Tuning a nanobody against a BON domain-containing protein

The target is a BON domain-containing protein from Chloroflexota, or possibly one domain of it: MPYPKCMSNENTNTQSDYHIKIRGSLDARWQNWFDDLTITLTDDGDTILSGVIVDQAALHGVLKKISNLGLTLISVNPQS

The starting binder is a nanobody of 118 residues: EVQLVESGGGLVQPGGSLTLSCAASGSISSLDIMAWYRQAPGKKRELVAGISYGGLTRYADSVKGRFTISRDNAKNSVYLQMNSLRAEDTAVYYCAVESPFRGSETHWGQGTLVTVSS

The site combines helices and loops. The target's helices supply two tryptophans, Trp30 and Trp33, along with Lys65, Asn68 and Leu69, while its loops contribute Gly70, Leu71 and the stretch from Gly24 to Asp27. Of the nanobody's three binding loops, CDR1 touches the tryptophans, Leu69 and Gly70, CDR2 lies against the helices, and CDR3 runs past Trp30 and along the Gly24 stretch.

Residues are numbered sequentially along each chain, without an antibody numbering scheme. Every structure and effect here comes from a computed prediction of the interface, and nothing is measured. Each candidate is made from the current lead, which at first is the starting design.

The first candidate is L56K in CDR2, and its predicted outcome is a large loss in engagement of the target. The binder's Leu56 rests against the target's Trp33, Lys65 and Leu69. With lysine there, the nanobody cannot be placed reliably, so there are no new contacts to inspect. One plausible cause is repulsion between the added positive charge and Lys65.

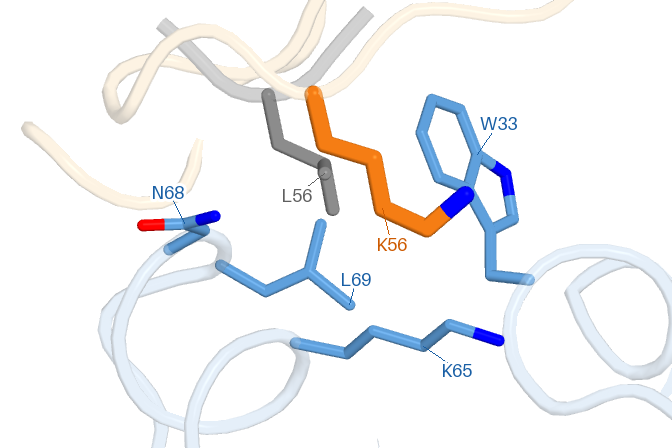
L56K is shown with the old side chain in gray, the new one in orange, and the target's Trp33, Lys65, Asn68 and Leu69 in blue. Only one of the repeated predictions is pictured each time, with dashes for its possible hydrogen bonds; the text goes by what most predictions agree on, which may be fewer bonds.

Relative to the current lead, S52R with F101L greatly weakens the predicted association. The binder's Ser52 hydrogen-bonds to the backbone of the target's Asn68 and touches Leu69, while its Phe101 lies against the target's Gly24 and Leu71. The mutant yields no trustworthy arrangement. Arginine may be too large for the serine's place, or leucine too small to replace the ring, but the pair cannot separate these possibilities.

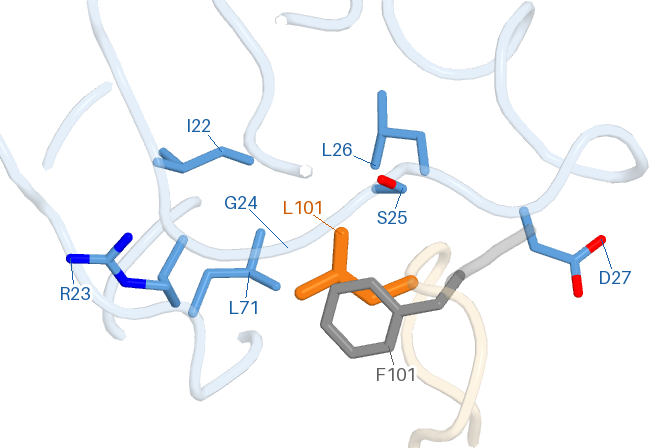
F101L is shown beside the target's Ile22 to Asp27 stretch and Leu71.

L56E is expected to leave binding about as it is, so the lead stays. Glutamate keeps the leucine's contacts with the target's Trp33, Lys65 and Leu69 and adds one with Asn68. Position 56 evidently need not be hydrophobic, and the contrast with lysine supports the idea that the sign of the charge matters next to Lys65.

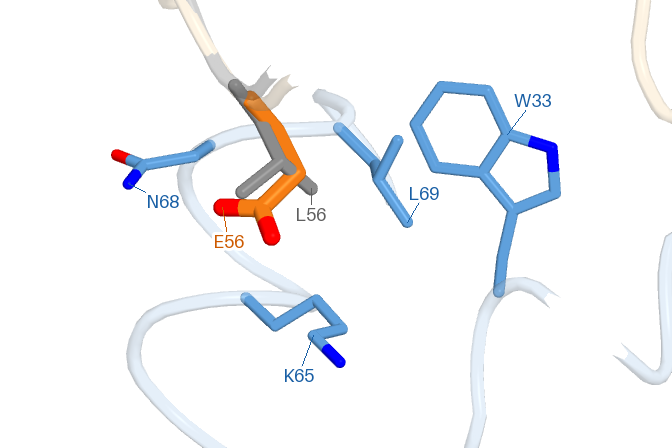
L56E is shown with the target's Trp33, Lys65, Asn68 and Leu69.

For G54Q, also in CDR2, the computed outcome is no real change in engagement. The binder's Gly54 only grazes the target's Asn68, whereas glutamine settles against it and hydrogen-bonds to the backbone of the target's Gly70. The cost of fixing a flexible, polar side chain in place may cancel these gains. The mutation is not kept.

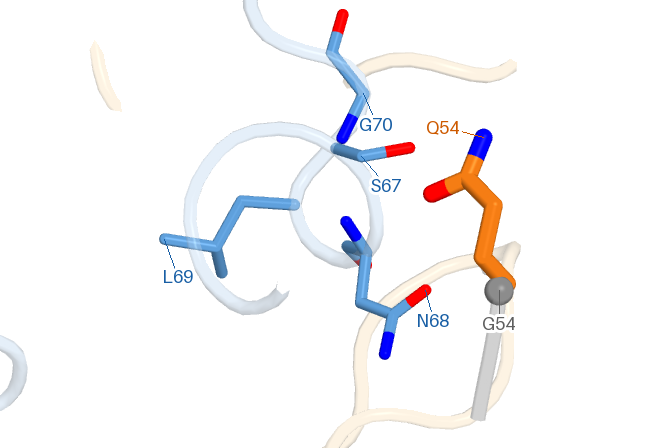
G54Q is shown near the target's Ser67, Asn68, Leu69 and Gly70.

Compared with the current lead, P100L in CDR3 strengthens the modelled association. The binder's Pro100 touches the target's Leu26 and Trp30 and shares a backbone hydrogen bond with Asp27. Leucine preserves all this, extends to Leu69 and Leu71, and adds a hydrogen bond from its own backbone to Trp30. It probably fills the hydrophobic patch between these target residues more completely. This candidate becomes the lead.

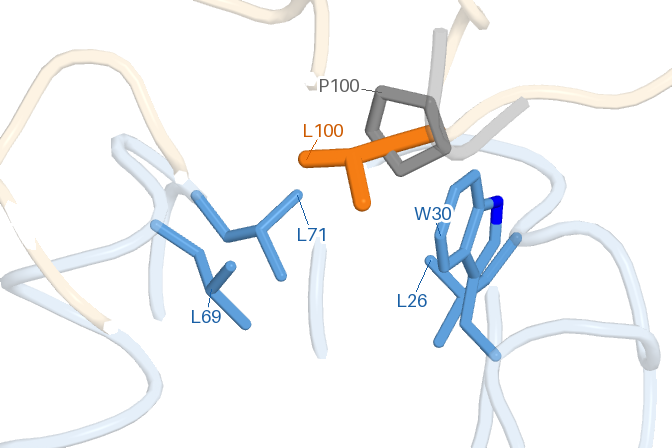
P100L is shown among the target's Leu26, Trp30, Leu69 and Leu71.

G50W together with E98Q is expected to make little difference to binding. At binder position 50, a glycine that hardly reaches the target's Trp33 gives way to a ring touching both target tryptophans. At position 98, glutamine stays against the target's Trp30 but loses the glutamate's salt bridge to Arg29. The effects could be cancelling, or both could be small. Neither mutation is carried forward.

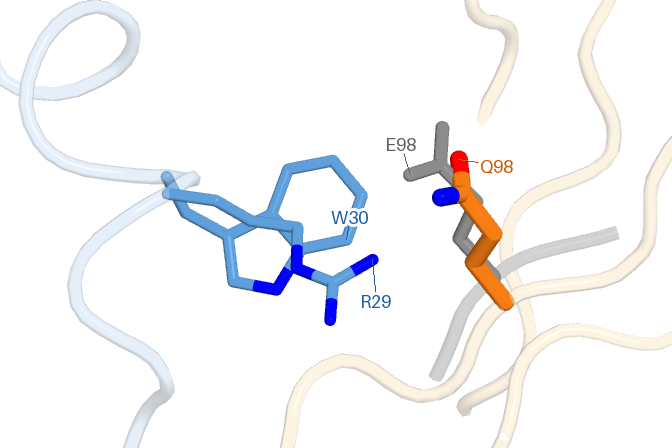
E98Q is shown next to the target's Arg29 and Trp30.

The predicted outcome of G50W alone is essentially unchanged engagement, and the lead stands. The new ring again meets the target's Trp30 and Trp33, while the binder's Arg102 stops resting on the target's Ser25. With no net gain from the tryptophan, it seems unlikely that the previous pair was hiding a large penalty for losing the salt bridge.

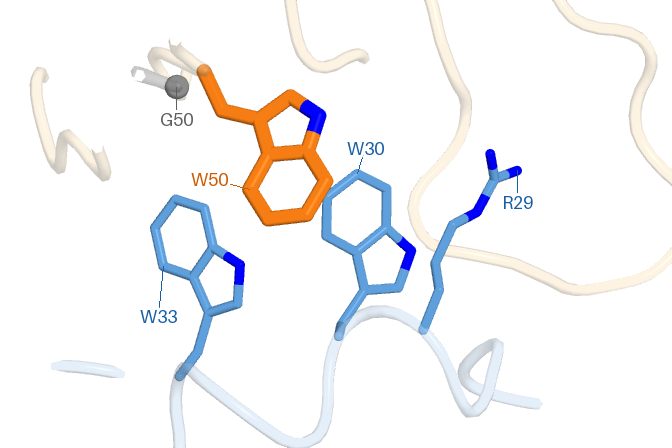
G50W is shown with the target's Arg29, Trp30 and Trp33.

Against the current lead, the CDR2 pair G54R and R58K strengthens the predicted association. The binder's Arg54 lies along the target's Asn68, which glycine scarcely reached, and hydrogen-bonds to the backbone of Ser67. Its Lys58 touches the target's Asn32 and Trp33, where the lead's arginine touched only Trp33. Either mutation could be responsible, and G54Q has already shown that extra contacts at position 54 need not help. Both join Leu100 in the new lead.

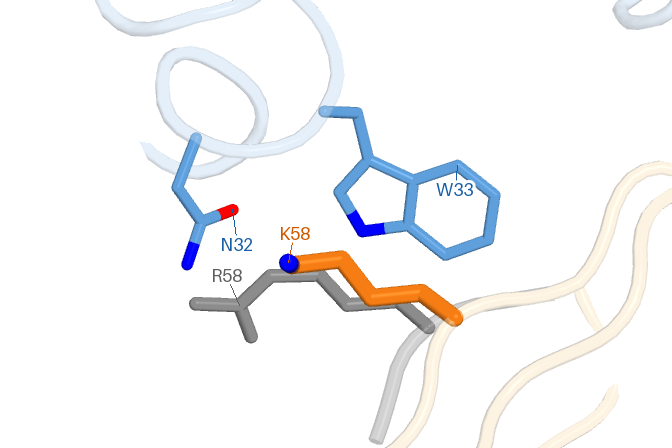
R58K is shown beside the target's Asn32 and Trp33.

L100P, which restores the original proline, is expected to weaken binding. Proline retains the hydrogen bonds to the target's Asp27 and Trp30 and still leans on Trp30, but the contacts with Leu26, Leu69 and Leu71 disappear. The binder's Phe101 also loses touch with the target's Ser25. Because the hydrogen bonds survive, leucine's advantage most likely comes from its nonpolar reach. Leu100 stays.

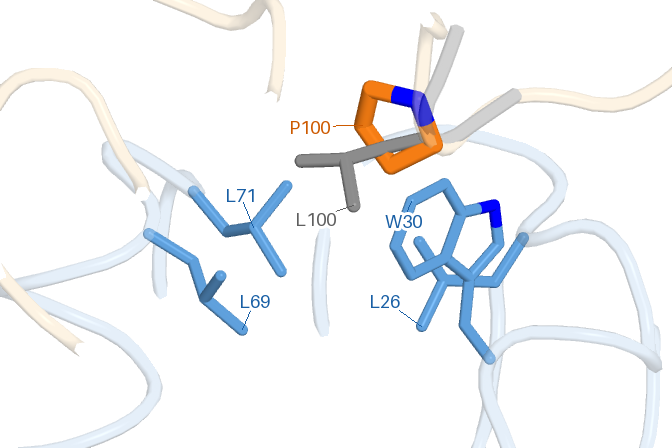
L100P is shown with the target's Leu26, Trp30, Leu69 and Leu71.

For L31T in CDR1, the computed outcome is improved engagement. Leucine and threonine both sit against the target's Gly70, so the contacts do not explain the gain. A smaller, more polar residue may simply suit this spot beside the target's backbone. The lead now carries L31T along with G54R, R58K and P100L.

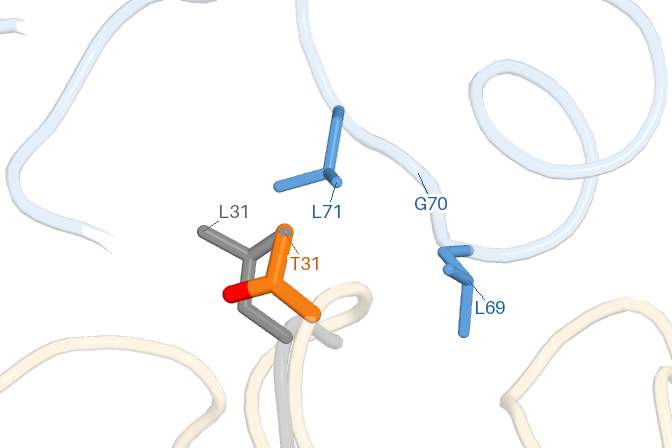
L31T is shown near the target's Leu69, Gly70 and Leu71.

Relative to that lead, S30R with S104E does not appreciably alter the modelled association. Binder position 30 only brushes the target's Leu69 and Gly70 as either serine or arginine, and position 104 makes no lasting contact before or after. Neither new charge finds a partner on the target, and neither is kept.

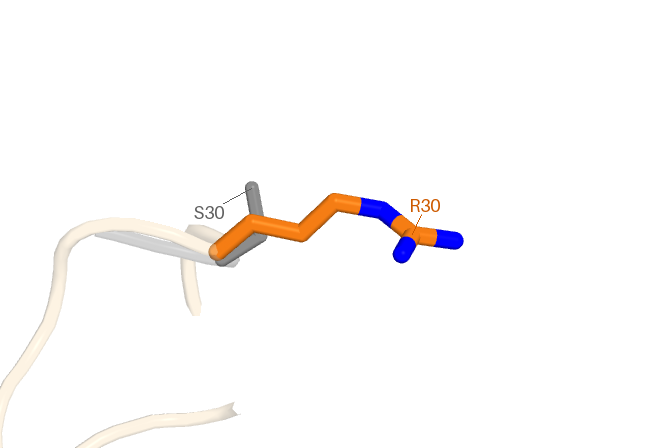
S30R is shown with no target residue close enough to draw.

I33V combined with L100F is expected to weaken binding sharply. The binder's Val33 touches the target's Trp30 and Trp33, as isoleucine does, and Phe100 meets the same hydrophobic residues as leucine. However, the hydrogen bond from the backbone at position 100 to Trp30 is lost, and the binder's Thr31 comes away from the target's Gly70. A bulky ring may be nudging the surfaces apart, or valine may fill its space less well. The pair is dropped without showing which is at fault.

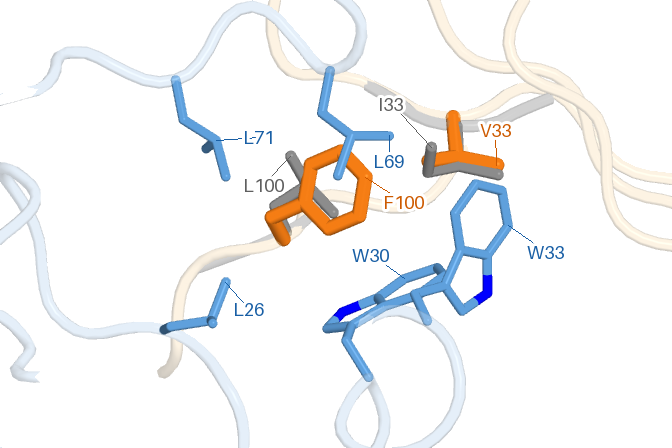
L100F and I33V are shown with the target's Leu26, Trp30, Trp33, Leu69 and Leu71.

The predicted outcome of Y53R is about the same engagement as before. Although this binder position lies between two CDR2 residues that touch the target, neither tyrosine nor arginine makes a consistent contact. The binder's Leu100 loses its contact with the target's Leu26, apparently at little cost. The lead is unchanged.

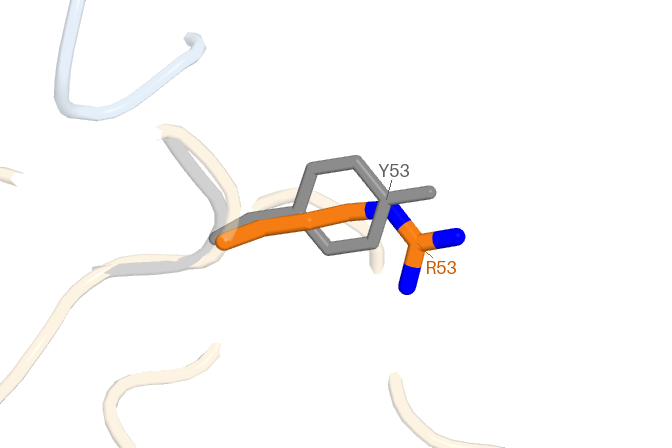
Y53R is shown without target residues, as none is near enough to draw.

Compared with the current lead, S99H with F101D greatly weakens the computed association. In the lead, the backbone of the binder's Ser99 hydrogen-bonds to the target's Trp30, and Phe101 covers the target's Gly24 and Leu71. The mutant has no dependable placement and is set aside. Aspartate would be a poor chemical match for that nonpolar surface, though crowding by histidine could also contribute.

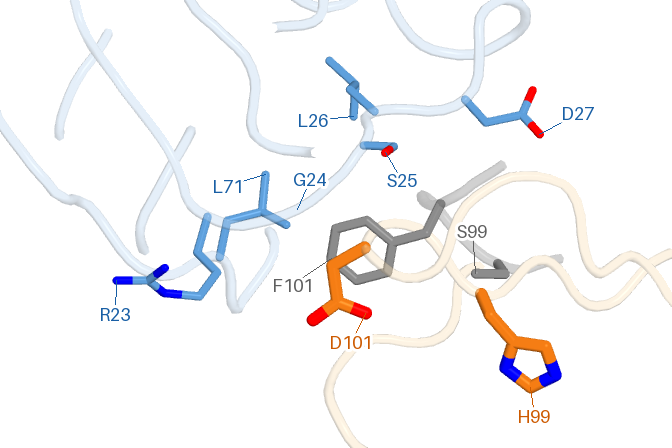
F101D and S99H are shown beside the target's Arg23 to Asp27 stretch and Leu71.

I33W is expected to make binding much weaker, so isoleucine stays. The binder's new tryptophan still touches the target's Trp30 and Trp33, while its Leu100 loses the target's Leu26. That same loss was tolerated with Y53R, so the contacts alone do not account for the result. A reasonable inference is that the large ring fits poorly in a space that suits isoleucine.

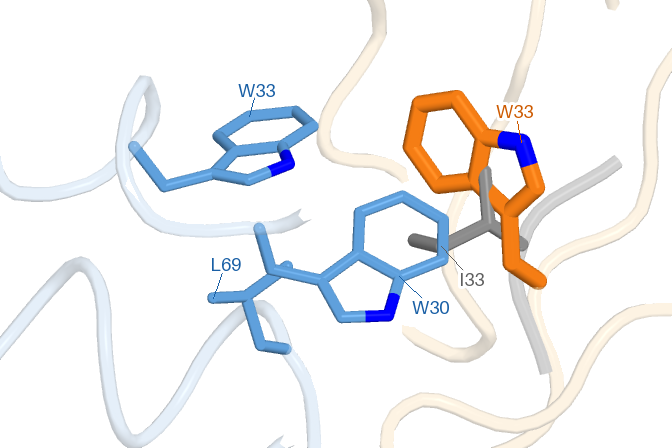
The binder's I33W is shown with the target's Trp30, Trp33 and Leu69.

For R102V in CDR3, the modelled outcome is little change in engagement. Valine keeps the backbone-to-backbone hydrogen bond with the target's Ser25 and the contact with Asp27, and it rests on Ser25 while giving up Leu41. This suggests that the position works mainly through its backbone, with little owed to arginine's charge despite the nearby aspartate. The lead retains Arg102.

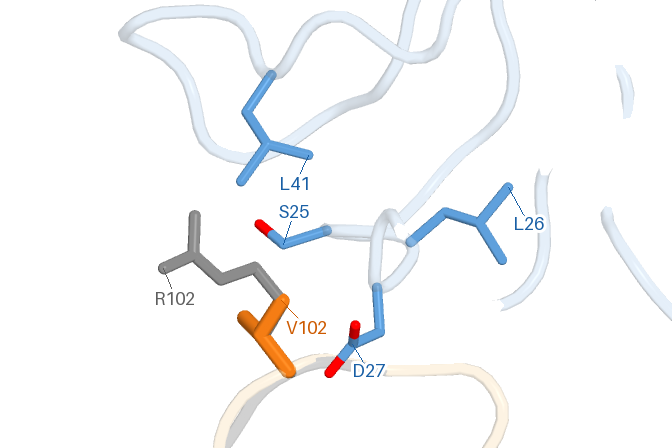
R102V is shown with the target's Ser25, Leu26, Asp27 and Leu41.

Relative to the current lead, R54G with F101L severely weakens the predicted association. The binder's Gly54 trades arginine's packing against the target's Asn68 for a backbone hydrogen bond, and Leu101 reaches the target's Gly24 but no longer Leu71. The disturbance spreads: the binder's Thr31 loses the target's Gly70, and its Leu100 loses both the Leu26 contact and the hydrogen bond to Trp30. F101L has now appeared in two poor candidates, which casts suspicion on it without isolating it. Neither mutation is kept.

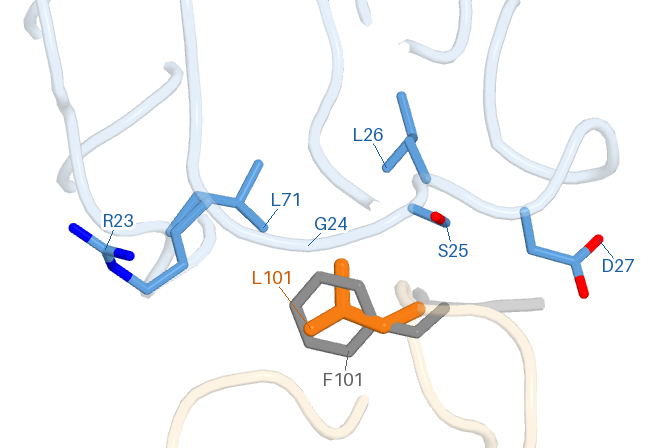
F101L is shown alongside the target's Arg23 to Asp27 stretch and Leu71.

S30R on its own is expected to leave binding much as it is. As when it was paired with S104E, the arginine only skims the target's Leu69 and Gly70, just like the serine it replaces. The position appears to lie at the rim of the interface, and the lead stays.

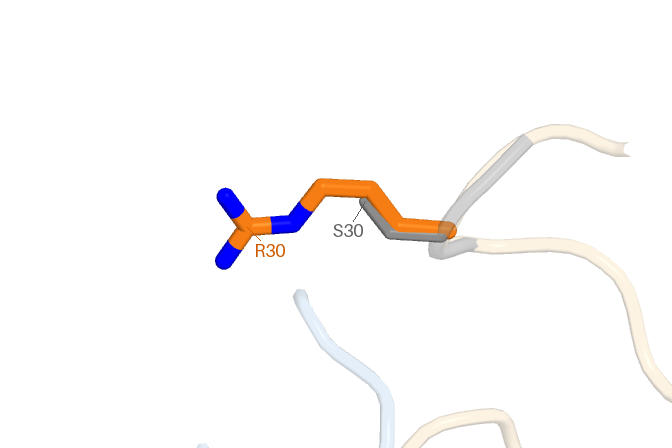
S30R is shown alone, with no target residue within drawing range.

The best design overall carries L31T, G54R, R58K and P100L. It has a confidently modelled interface and is predicted to engage the target far better than the starting nanobody.

Its sequence is: EVQLVESGGGLVQPGGSLTLSCAASGSISSTDIMAWYRQAPGKKRELVAGISYRGLTKYADSVKGRFTISRDNAKNSVYLQMNSLRAEDTAVYYCAVESLFRGSETHWGQGTLVTVSS

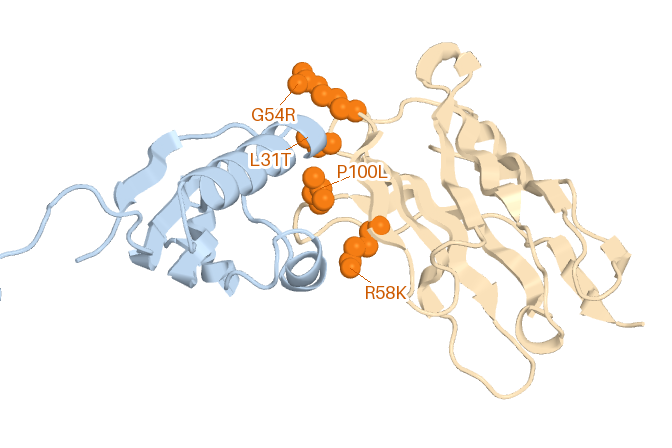
The whole final complex is shown with the target in pale blue, the binder in pale orange, and the side chains that differ from the start as orange spheres.

The predictions favor a binder that closely fits the hydrophobic surface formed by the target's Leu26, Trp30, Trp33, Leu69 and Leu71. On the binder, that means leucine at position 100, the best-supported choice, and a medium-sized branched residue, isoleucine, at 33. Phenylalanine at 101 also looks worth keeping, although it was only ever replaced alongside another mutation. Around this core, the backbones of the binder's Ser99, Leu100 and Arg102 hydrogen-bond to the target's Trp30, Asp27 and Ser25, and the small Ser52 bonds to the backbone of the target's Asn68.

Toward the edges, the predictions favor threonine at binder position 31, arginine at 54 paired with lysine at 58, and either leucine or glutamate at 56. They are largely indifferent to the mutations tried at 30, 50, 53, 98, 102 and 104. They argue against lysine at 56 beside the target's Lys65, tryptophan at 33, proline at 100, and the combination of Val33 with Phe100. In these models, the size and charge of a side chain relative to its neighbors are a better guide than how much of the target it touches.